# Side-chain swaps in a minibinder against a Mycoplasmopsis bovis Impact domain protein

The starting design was a 65-residue minibinder, two helices joined by a loop: MSPEERRVRRMRRRLERARRRVLAALDSDADAESILRALDEFSRAFREYRRAVREYRRAERAARQ

Its target was the Impact N-terminal domain-containing protein from Mycoplasmopsis bovis, possibly just one domain of it: MYVARCEYEIKKSRFIGYVFDILSKEEVKTYEQMLRKEHKKSTHICHAYSFYNNQSHNSGFNDDGEPSGTAGRPIARAIQLKSVENIAVFVVRYYGGIKLGGGGLIRAYNKCANLVIDEYINIKRG

Here is the predicted structure of the unmutated complex.
Amino acid sequence: MYVARCEYEIKKSRFIGYVFDILSKEEVKTYEQMLRKEHKKSTHICHAYSFYNNQSHNSGFNDDGEPSGTAGRPIARAIQLKSVENIAVFVVRYYGGIKLGGGGLIRAYNKCANLVIDEYINIKRG
Amino acid sequence: MSPEERRVRRMRRRLERARRRVLAALDSDADAESILRALDEFSRAFREYRRAVREYRRAERAARQ
Repeated sequence: MYVARCEYEIKKSRFIGYVFDILSKEEVKTYEQMLRKEHKKSTHICHAYSFYNNQSHNSGFNDDGEPSGTAGRPIARAIQLKSVENIAVFVVRYYGGIKLGGGGLIRAYNKCANLVIDEYINIKRG
Repeated sequence: MSPEERRVRRMRRRLERARRRVLAALDSDADAESILRALDEFSRAFREYRRAVREYRRAERAARQ
């Protein structure tokens, strides 16, 4: 189950961020499938993750059909910029009919990821 | 100061410069290529910093044995 959730809207596109605690890549796949069932009409479900397993570091990201580099990478960099670990961050997008452009997409995914990671940090501090 | 500790300090400074460049690019009218270049440099700096820290910790453990 997710720890944090946020919504962010720009140019009629709706972005919904989720943070999950994870310790394995299998959990990332499980949460992705869960979100696809919840958000069947979404345009994209993008993600990045970072975790340690037996002192090995594992990370990755996925653009889910957005232009290469515009979604997963900005999310992954938000994780790095906030210095958090053992999480997966998903951003669900519902396209609103107004194109954002490449820079706009990068900014939107990064912004949503930062918002939901900030909420995650607030919840963990308690 | 050990060579490993010097490298950690050097890589931390590089990481902080790269962080500032990313934030500036996101906060400006920079195009997608410019933002991605800043993100890539930040990723490289982050990996180098993490490597430097691992090597420092390994050297510290070896010195205690």

All structures here were modelled, and every verdict on binding is a prediction from those models, not a measurement.

Helix 2 supplied most of the interface. Binder Ala32, Ile35 and Leu36 covered target Gly69, Gly102, Ile106 and Arg107. Binder Leu39 lay against target Pro74 and Arg77, Asp40 paired with target Arg73, and Ser43 hydrogen-bonded to target Arg77. Further along, binder Phe42 met target Gln80 and Leu81, Phe46 shared that glutamine, and Arg50 rested on target His57.

On helix 1, binder Arg19 reached target Leu81, and Leu26 touched target Asn110. Around the loop, the backbones of binder Leu26, Ser28 and Ala30 hydrogen-bonded to target Arg107. Every swap below was made in the binder, starting from the best design so far.

## Round 1: Asp29Phe and Phe46Arg

With Asp29Phe and Phe46Arg, the modelled complex seemed far more loosely bound. Binder Asp29 had only grazed target Arg107, while Phe46 had leaned on target Gln80. The variant could not be placed reliably. Both swaps made the binder more positive, which may suit an arginine-rich site poorly, but neither could be blamed individually.

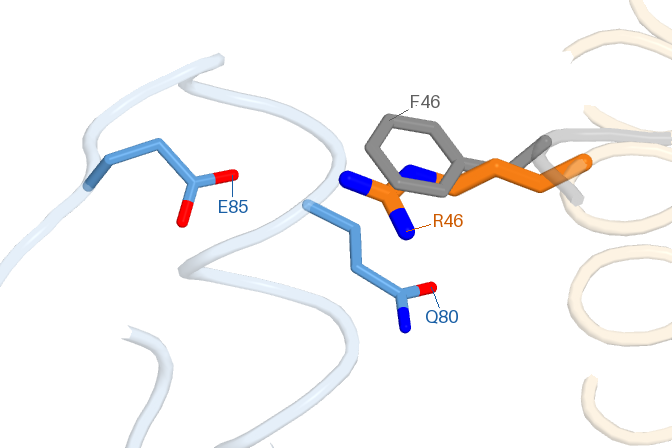
Phe46Arg near target Gln80 and Glu85, with the old side chain gray, the new one orange and target residues blue. Dashes in these pictures mark polar contacts in a single prediction; only those that persist from model to model count as bonds in the text.

## Round 2: Phe46Met and Arg50Lys

Once Phe46Met and Arg50Lys were in, binding was expected to stay about level with the start. Binder Met46 only brushed target Gln80, and Lys50 traded packing on target His57 for faint contact with target Tyr52 and Glu85. Binder Leu26 gained packing against target Arg107, perhaps offsetting those losses. Neither swap was kept.

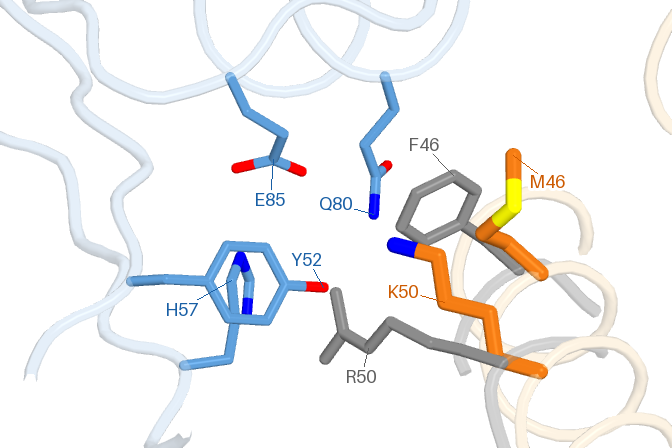
Arg50Lys and Phe46Met with target Tyr52, His57, Gln80 and Glu85.

## Round 3: Phe42Tyr

Computationally, the binder carrying Phe42Tyr bound much less favorably than the start. The phenyl ring had sat against target Gln80 and Leu81, and adding just a hydroxyl left no trustworthy pose. A plausible reading is that this spot had no room or hydrogen-bond partner for a polar tip.

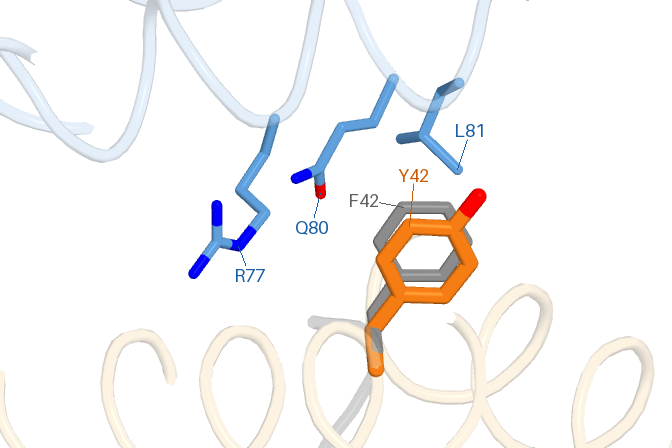
Phe42Tyr beside target Arg77, Gln80 and Leu81.

## Round 4: Asp29Phe and Ile35Leu

For Asp29Phe with Ile35Leu, the predicted effect was strongly unfavorable. Binder Ile35 had nestled against target Ile106 and Arg107, with Asp29 at that arginine's edge. No dependable arrangement emerged. Asp29Phe had now featured in two large losses, making a bulky ring in the loop suspect, though unproven.

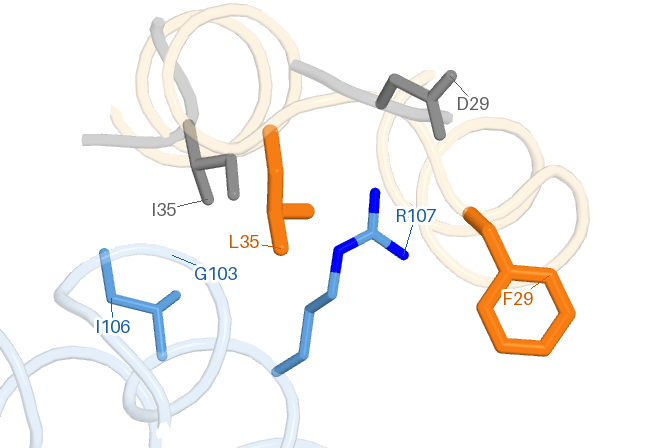
Ile35Leu and Asp29Phe with target Gly103, Ile106 and Arg107.

## Round 5: Arg19Lys and Ser43Ala

In the Arg19Lys and Ser43Ala variant, the binder's predicted hold was stronger. Binder Lys19 still touched target Leu81 but lacked the arginine's hydrogen bond to its backbone. Likewise, Ala43 stayed against target Arg77 without the serine's hydrogen bond.

Such bonds must repay the cost of stripping water from polar groups, and alanine favors helices more than serine does. Either could have mattered, but the contacts alone did not explain the gain. Both swaps were carried forward.

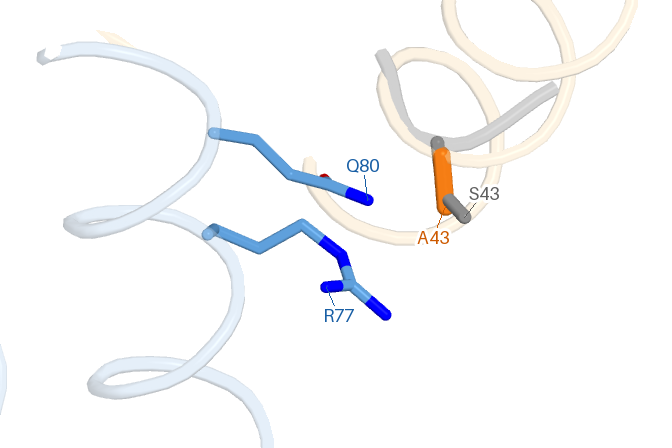
Ser43Ala next to target Arg77 and Gln80.

## Round 6: Leu26Arg and Phe42Trp

With Leu26Arg and Phe42Trp, the computed complex seemed much looser than with the best design so far, and its geometry was uncertain. Binder Leu26 had touched target Asn110 while its backbone held target Arg107, which another arginine might repel. Tryptophan may also have crowded target Gln80 and Leu81.

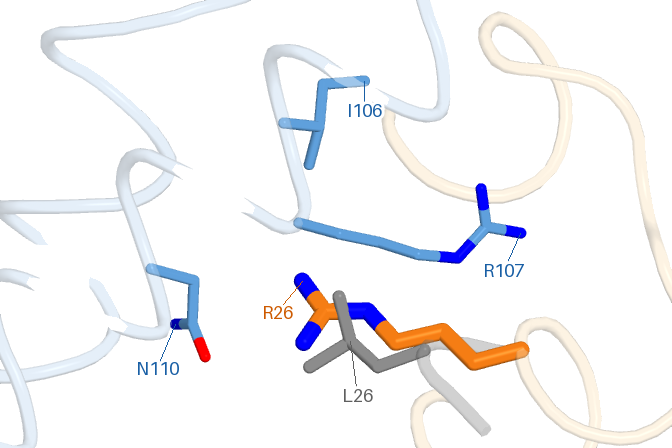
Leu26Arg, laid onto the earlier design's pose, with target Ile106, Arg107 and Asn110.

## Round 7: Ala25Gly and Phe42Ile

Once Ala25Gly and Phe42Ile were introduced, binding was expected to fall sharply. Binder Ala25 had hardly reached target Arg107, but glycine can loosen a helix. Isoleucine, branched near the backbone, may have fitted target Gln80 and Leu81 less well than the ring. Without a credible pose, both ideas remained guesses.

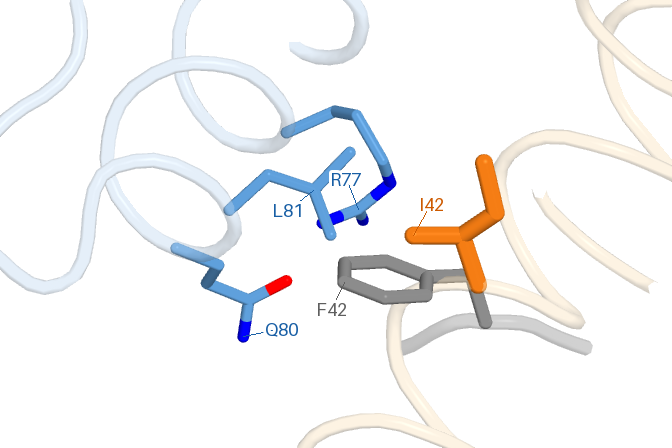
Phe42Ile with target Arg77, Gln80 and Leu81.

## Round 8: Leu39Met

Computationally, the Leu39Met binder bound more favorably than the best design so far. Methionine kept leucine's packing against target Pro74 and Arg77 and also reached target Ile106. Its longer, flexible, nonpolar chain probably bridged the two target helices better. This lone swap earned the credit and was kept.

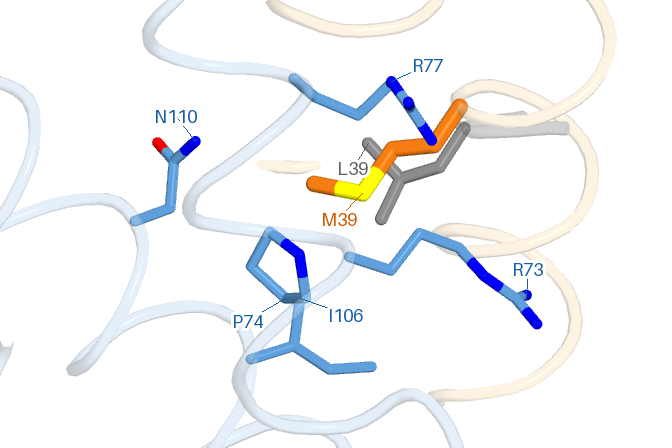
Leu39Met among target Arg73, Pro74, Arg77, Ile106 and Asn110.

## Round 9: Leu26Glu and Phe42Thr

The predicted effect of Leu26Glu with Phe42Thr was heavily unfavorable. The model found no convincing way to dock the variant. Both swaps replaced greasy side chains with polar ones, so lost packing at target Asn110, or at target Gln80 and Leu81, was a reasonable suspicion.

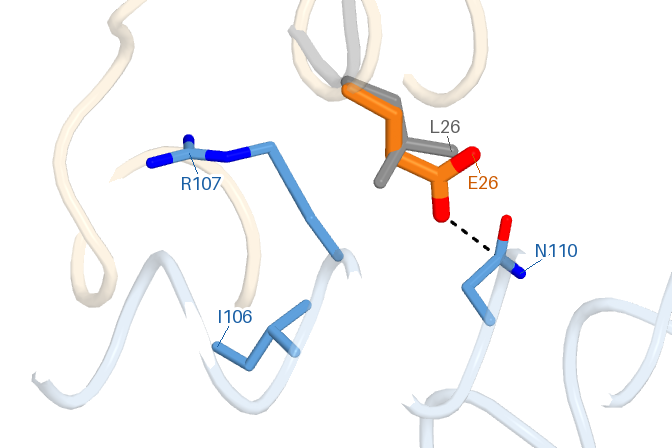
Leu26Glu near target Ile106, Arg107 and Asn110.

## Round 10: Arg50Gly

In the Arg50Gly variant, the modelled hold was essentially unchanged. In the best design so far, binder Arg50 packed against and hydrogen-bonded to target Tyr52 and His57, and formed a salt bridge with target Glu85. Glycine made no lasting contact. Those interactions apparently added little net benefit, as is common at a solvent-exposed rim. The swap was not kept.

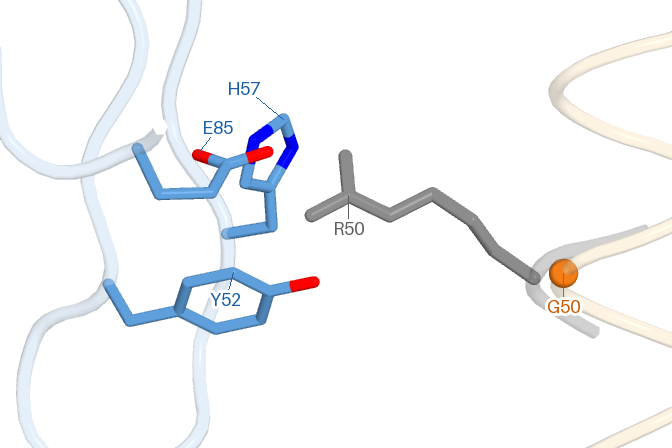
Arg50Gly with target Tyr52, His57 and Glu85.

## Round 11: Ala32Pro and Arg54Ala

With Ala32Pro and Arg54Ala, the predicted complex seemed about as tightly bound. Proline, often tolerated at a helix's start, touched target Gly103 as well as Gly102, but binder Ile35 lost contact with target Ile106. Binder position 54 had no steady partner either way. Neither swap was retained.

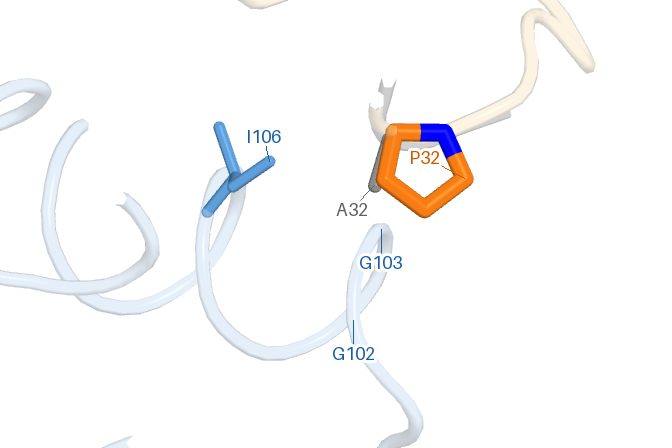
Ala32Pro beside target Gly102, Gly103 and Ile106.

## Round 12: Leu36Tyr and Met39Glu

Once Leu36Tyr and Met39Glu were made, binding was expected to drop steeply. Binder Tyr36 kept its packing and added hydrogen bonds to the backbone of target Ser68 and Gly69. Binder Glu39 formed salt bridges with target Arg73 and Arg77 but gave up target Pro74 and Ile106.

Elsewhere, binder Leu26 lost its backbone bond to target Arg107, Ala43 its packing on target Arg77, and Arg50 its bridge to target Glu85. The new polar pairings probably could not repay the lost packing and wider disturbance.

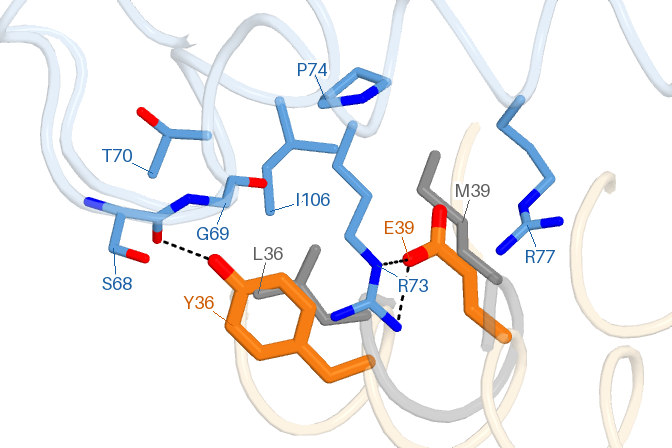
Leu36Tyr and Met39Glu with target Ser68, Gly69, Arg73, Pro74, Arg77 and Ile106.

## Round 13: Asp29Ala

Computationally, the Asp29Ala binder bound comparably to the best design so far, which stayed in place. Alanine skimmed target Arg107 just as aspartate had. The negative charge therefore looked dispensable, and any harm from Asp29Phe more likely involved bulk.

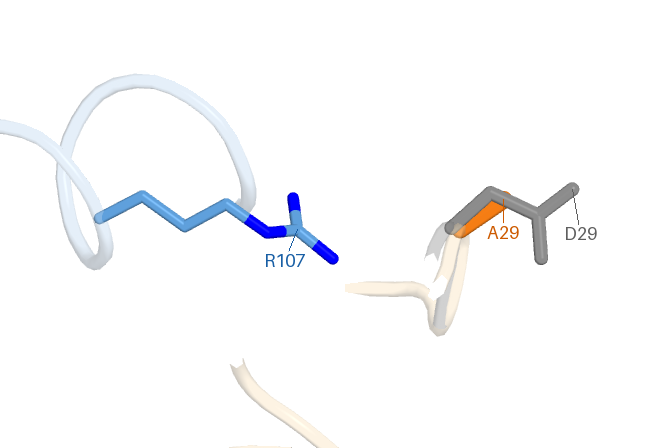
Asp29Ala next to target Arg107.

## Round 14: Lys19Arg and Ile35Leu

Lys19Arg with Ile35Leu was predicted to be roughly neutral and was not adopted. Binder Arg19 regained its bond to the backbone of target Leu81, while Leu35 touched target Arg107 in addition to Ile106. Unless the swaps cancelled out, this pointed toward Ser43Ala for round 5's gain and Asp29Phe for round 4's loss.

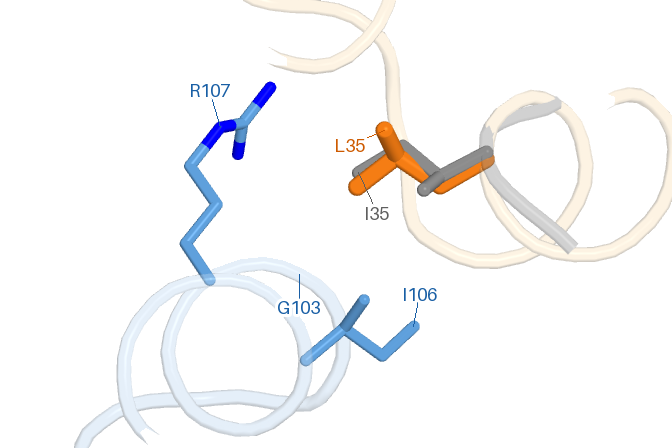
Ile35Leu with target Gly103, Ile106 and Arg107.

## Round 15: Leu26His and Phe42Leu

In the Leu26His and Phe42Leu variant, the predicted hold was far weaker. No reliable pose was available to inspect. Histidine put a polar ring where leucine had met target Asn110, whereas binder position 42 stayed nonpolar but shrank. This round could not separate the two effects.

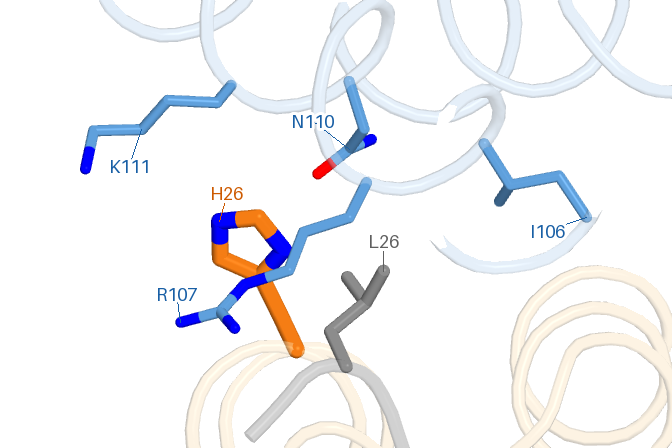
Leu26His near target Ile106, Arg107, Asn110 and Lys111.

## Round 16: Lys19Ile and Ile35Tyr

With Lys19Ile and Ile35Tyr, the modelled complex seemed much more loosely bound, and the binder's placement was unresolved. Binder Lys19 had rested on target Leu81, and Ile35 on target Ile106. Tyrosine may have been too large for the latter spot, though Lys19Ile could also have contributed.

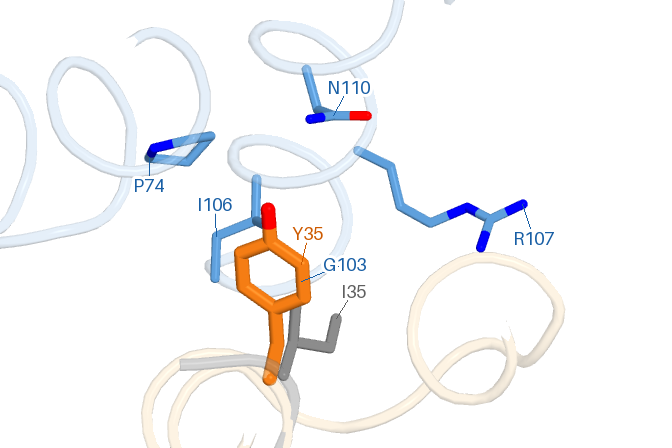
Ile35Tyr among target Pro74, Gly103, Ile106, Arg107 and Asn110.

## Round 17: Ala32Leu and Arg50His

Once Ala32Leu and Arg50His were in, binding was expected to decrease greatly. Binder Leu32 reached target Ile106 as well as Gly102, while His50 kept none of arginine's contacts. Binder Ala25 gained a backbone bond to target Arg107, and Leu26 came off target Asn110. Since Arg50Gly had been tolerated, the likelier cause was leucine's bulk shifting the loop end of the binder.

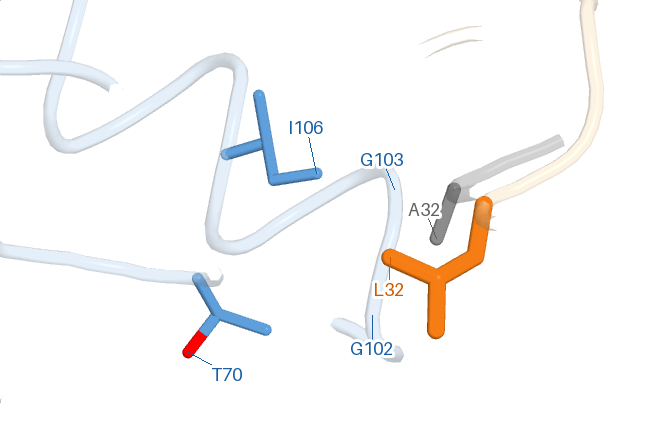
Ala32Leu with target Thr70, Gly102, Gly103 and Ile106.

## Round 18: Phe42Leu and Phe46Tyr

Computationally, the binder carrying Phe42Leu and Phe46Tyr bound more favorably, and both swaps were kept. Binder Leu42 touched target Arg77 as well as Gln80 and Leu81. Binder Tyr46 stayed on target Gln80 and hydrogen-bonded to target Glu85.

Binder Val22 and Leu23 now met target Leu81, and Lys19 bonded to target Ser83, perhaps because the smaller leucine let helix 1 approach. In exchange, binder Leu26 left target Asn110, Leu36 left target Gly69, and Arg50 lost its bond to target Tyr52. Neither swap could claim the gain alone, but Leu26His now looked the likelier problem in round 15.

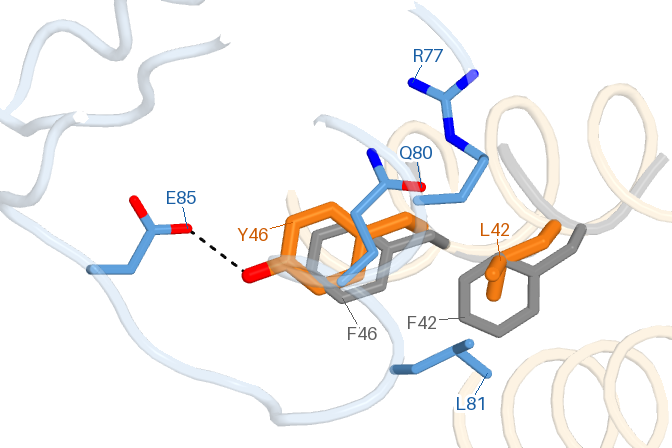
Phe42Leu and Phe46Tyr with target Arg77, Gln80, Leu81 and Glu85.

## What this target wants from a binder

The overall best design carried Arg19Lys, Leu39Met, Phe42Leu, Ser43Ala and Phe46Tyr. Its interface was confidently modelled, and it was predicted to bind far better than the start.

Final sequence: MSPEERRVRRMRRRLERAKRRVLAALDSDADAESILRAMDELARAYREYRRAVREYRRAERAARQ

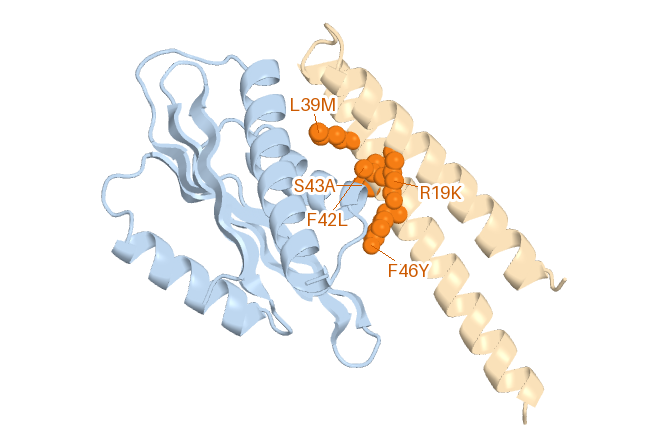
The whole final complex, with the target pale blue, the binder pale orange and side chains changed from the start as orange spheres.

The predictions favor a nonpolar stripe along binder helix 2: aliphatic residues at 35 and 36 against target Ile106, methionine at 39 between the target helices, and alanine at 43 against target Arg77. They also favor leucine at 42 against target Leu81, paired with tyrosine at 46 reaching target Glu85. Around that stripe, the best design kept binder Leu26, a loop backbone holding target Arg107, and the untested Asp40 bridge to target Arg73.

Binder Asp29 and Arg50 each appeared replaceable by something small. The clearest thing to avoid is tyrosine at binder position 42. Paired swaps also argue, less directly, against bulk at 29, 32 and 35, polar residues at 26, and charge at 39, even with target arginines nearby.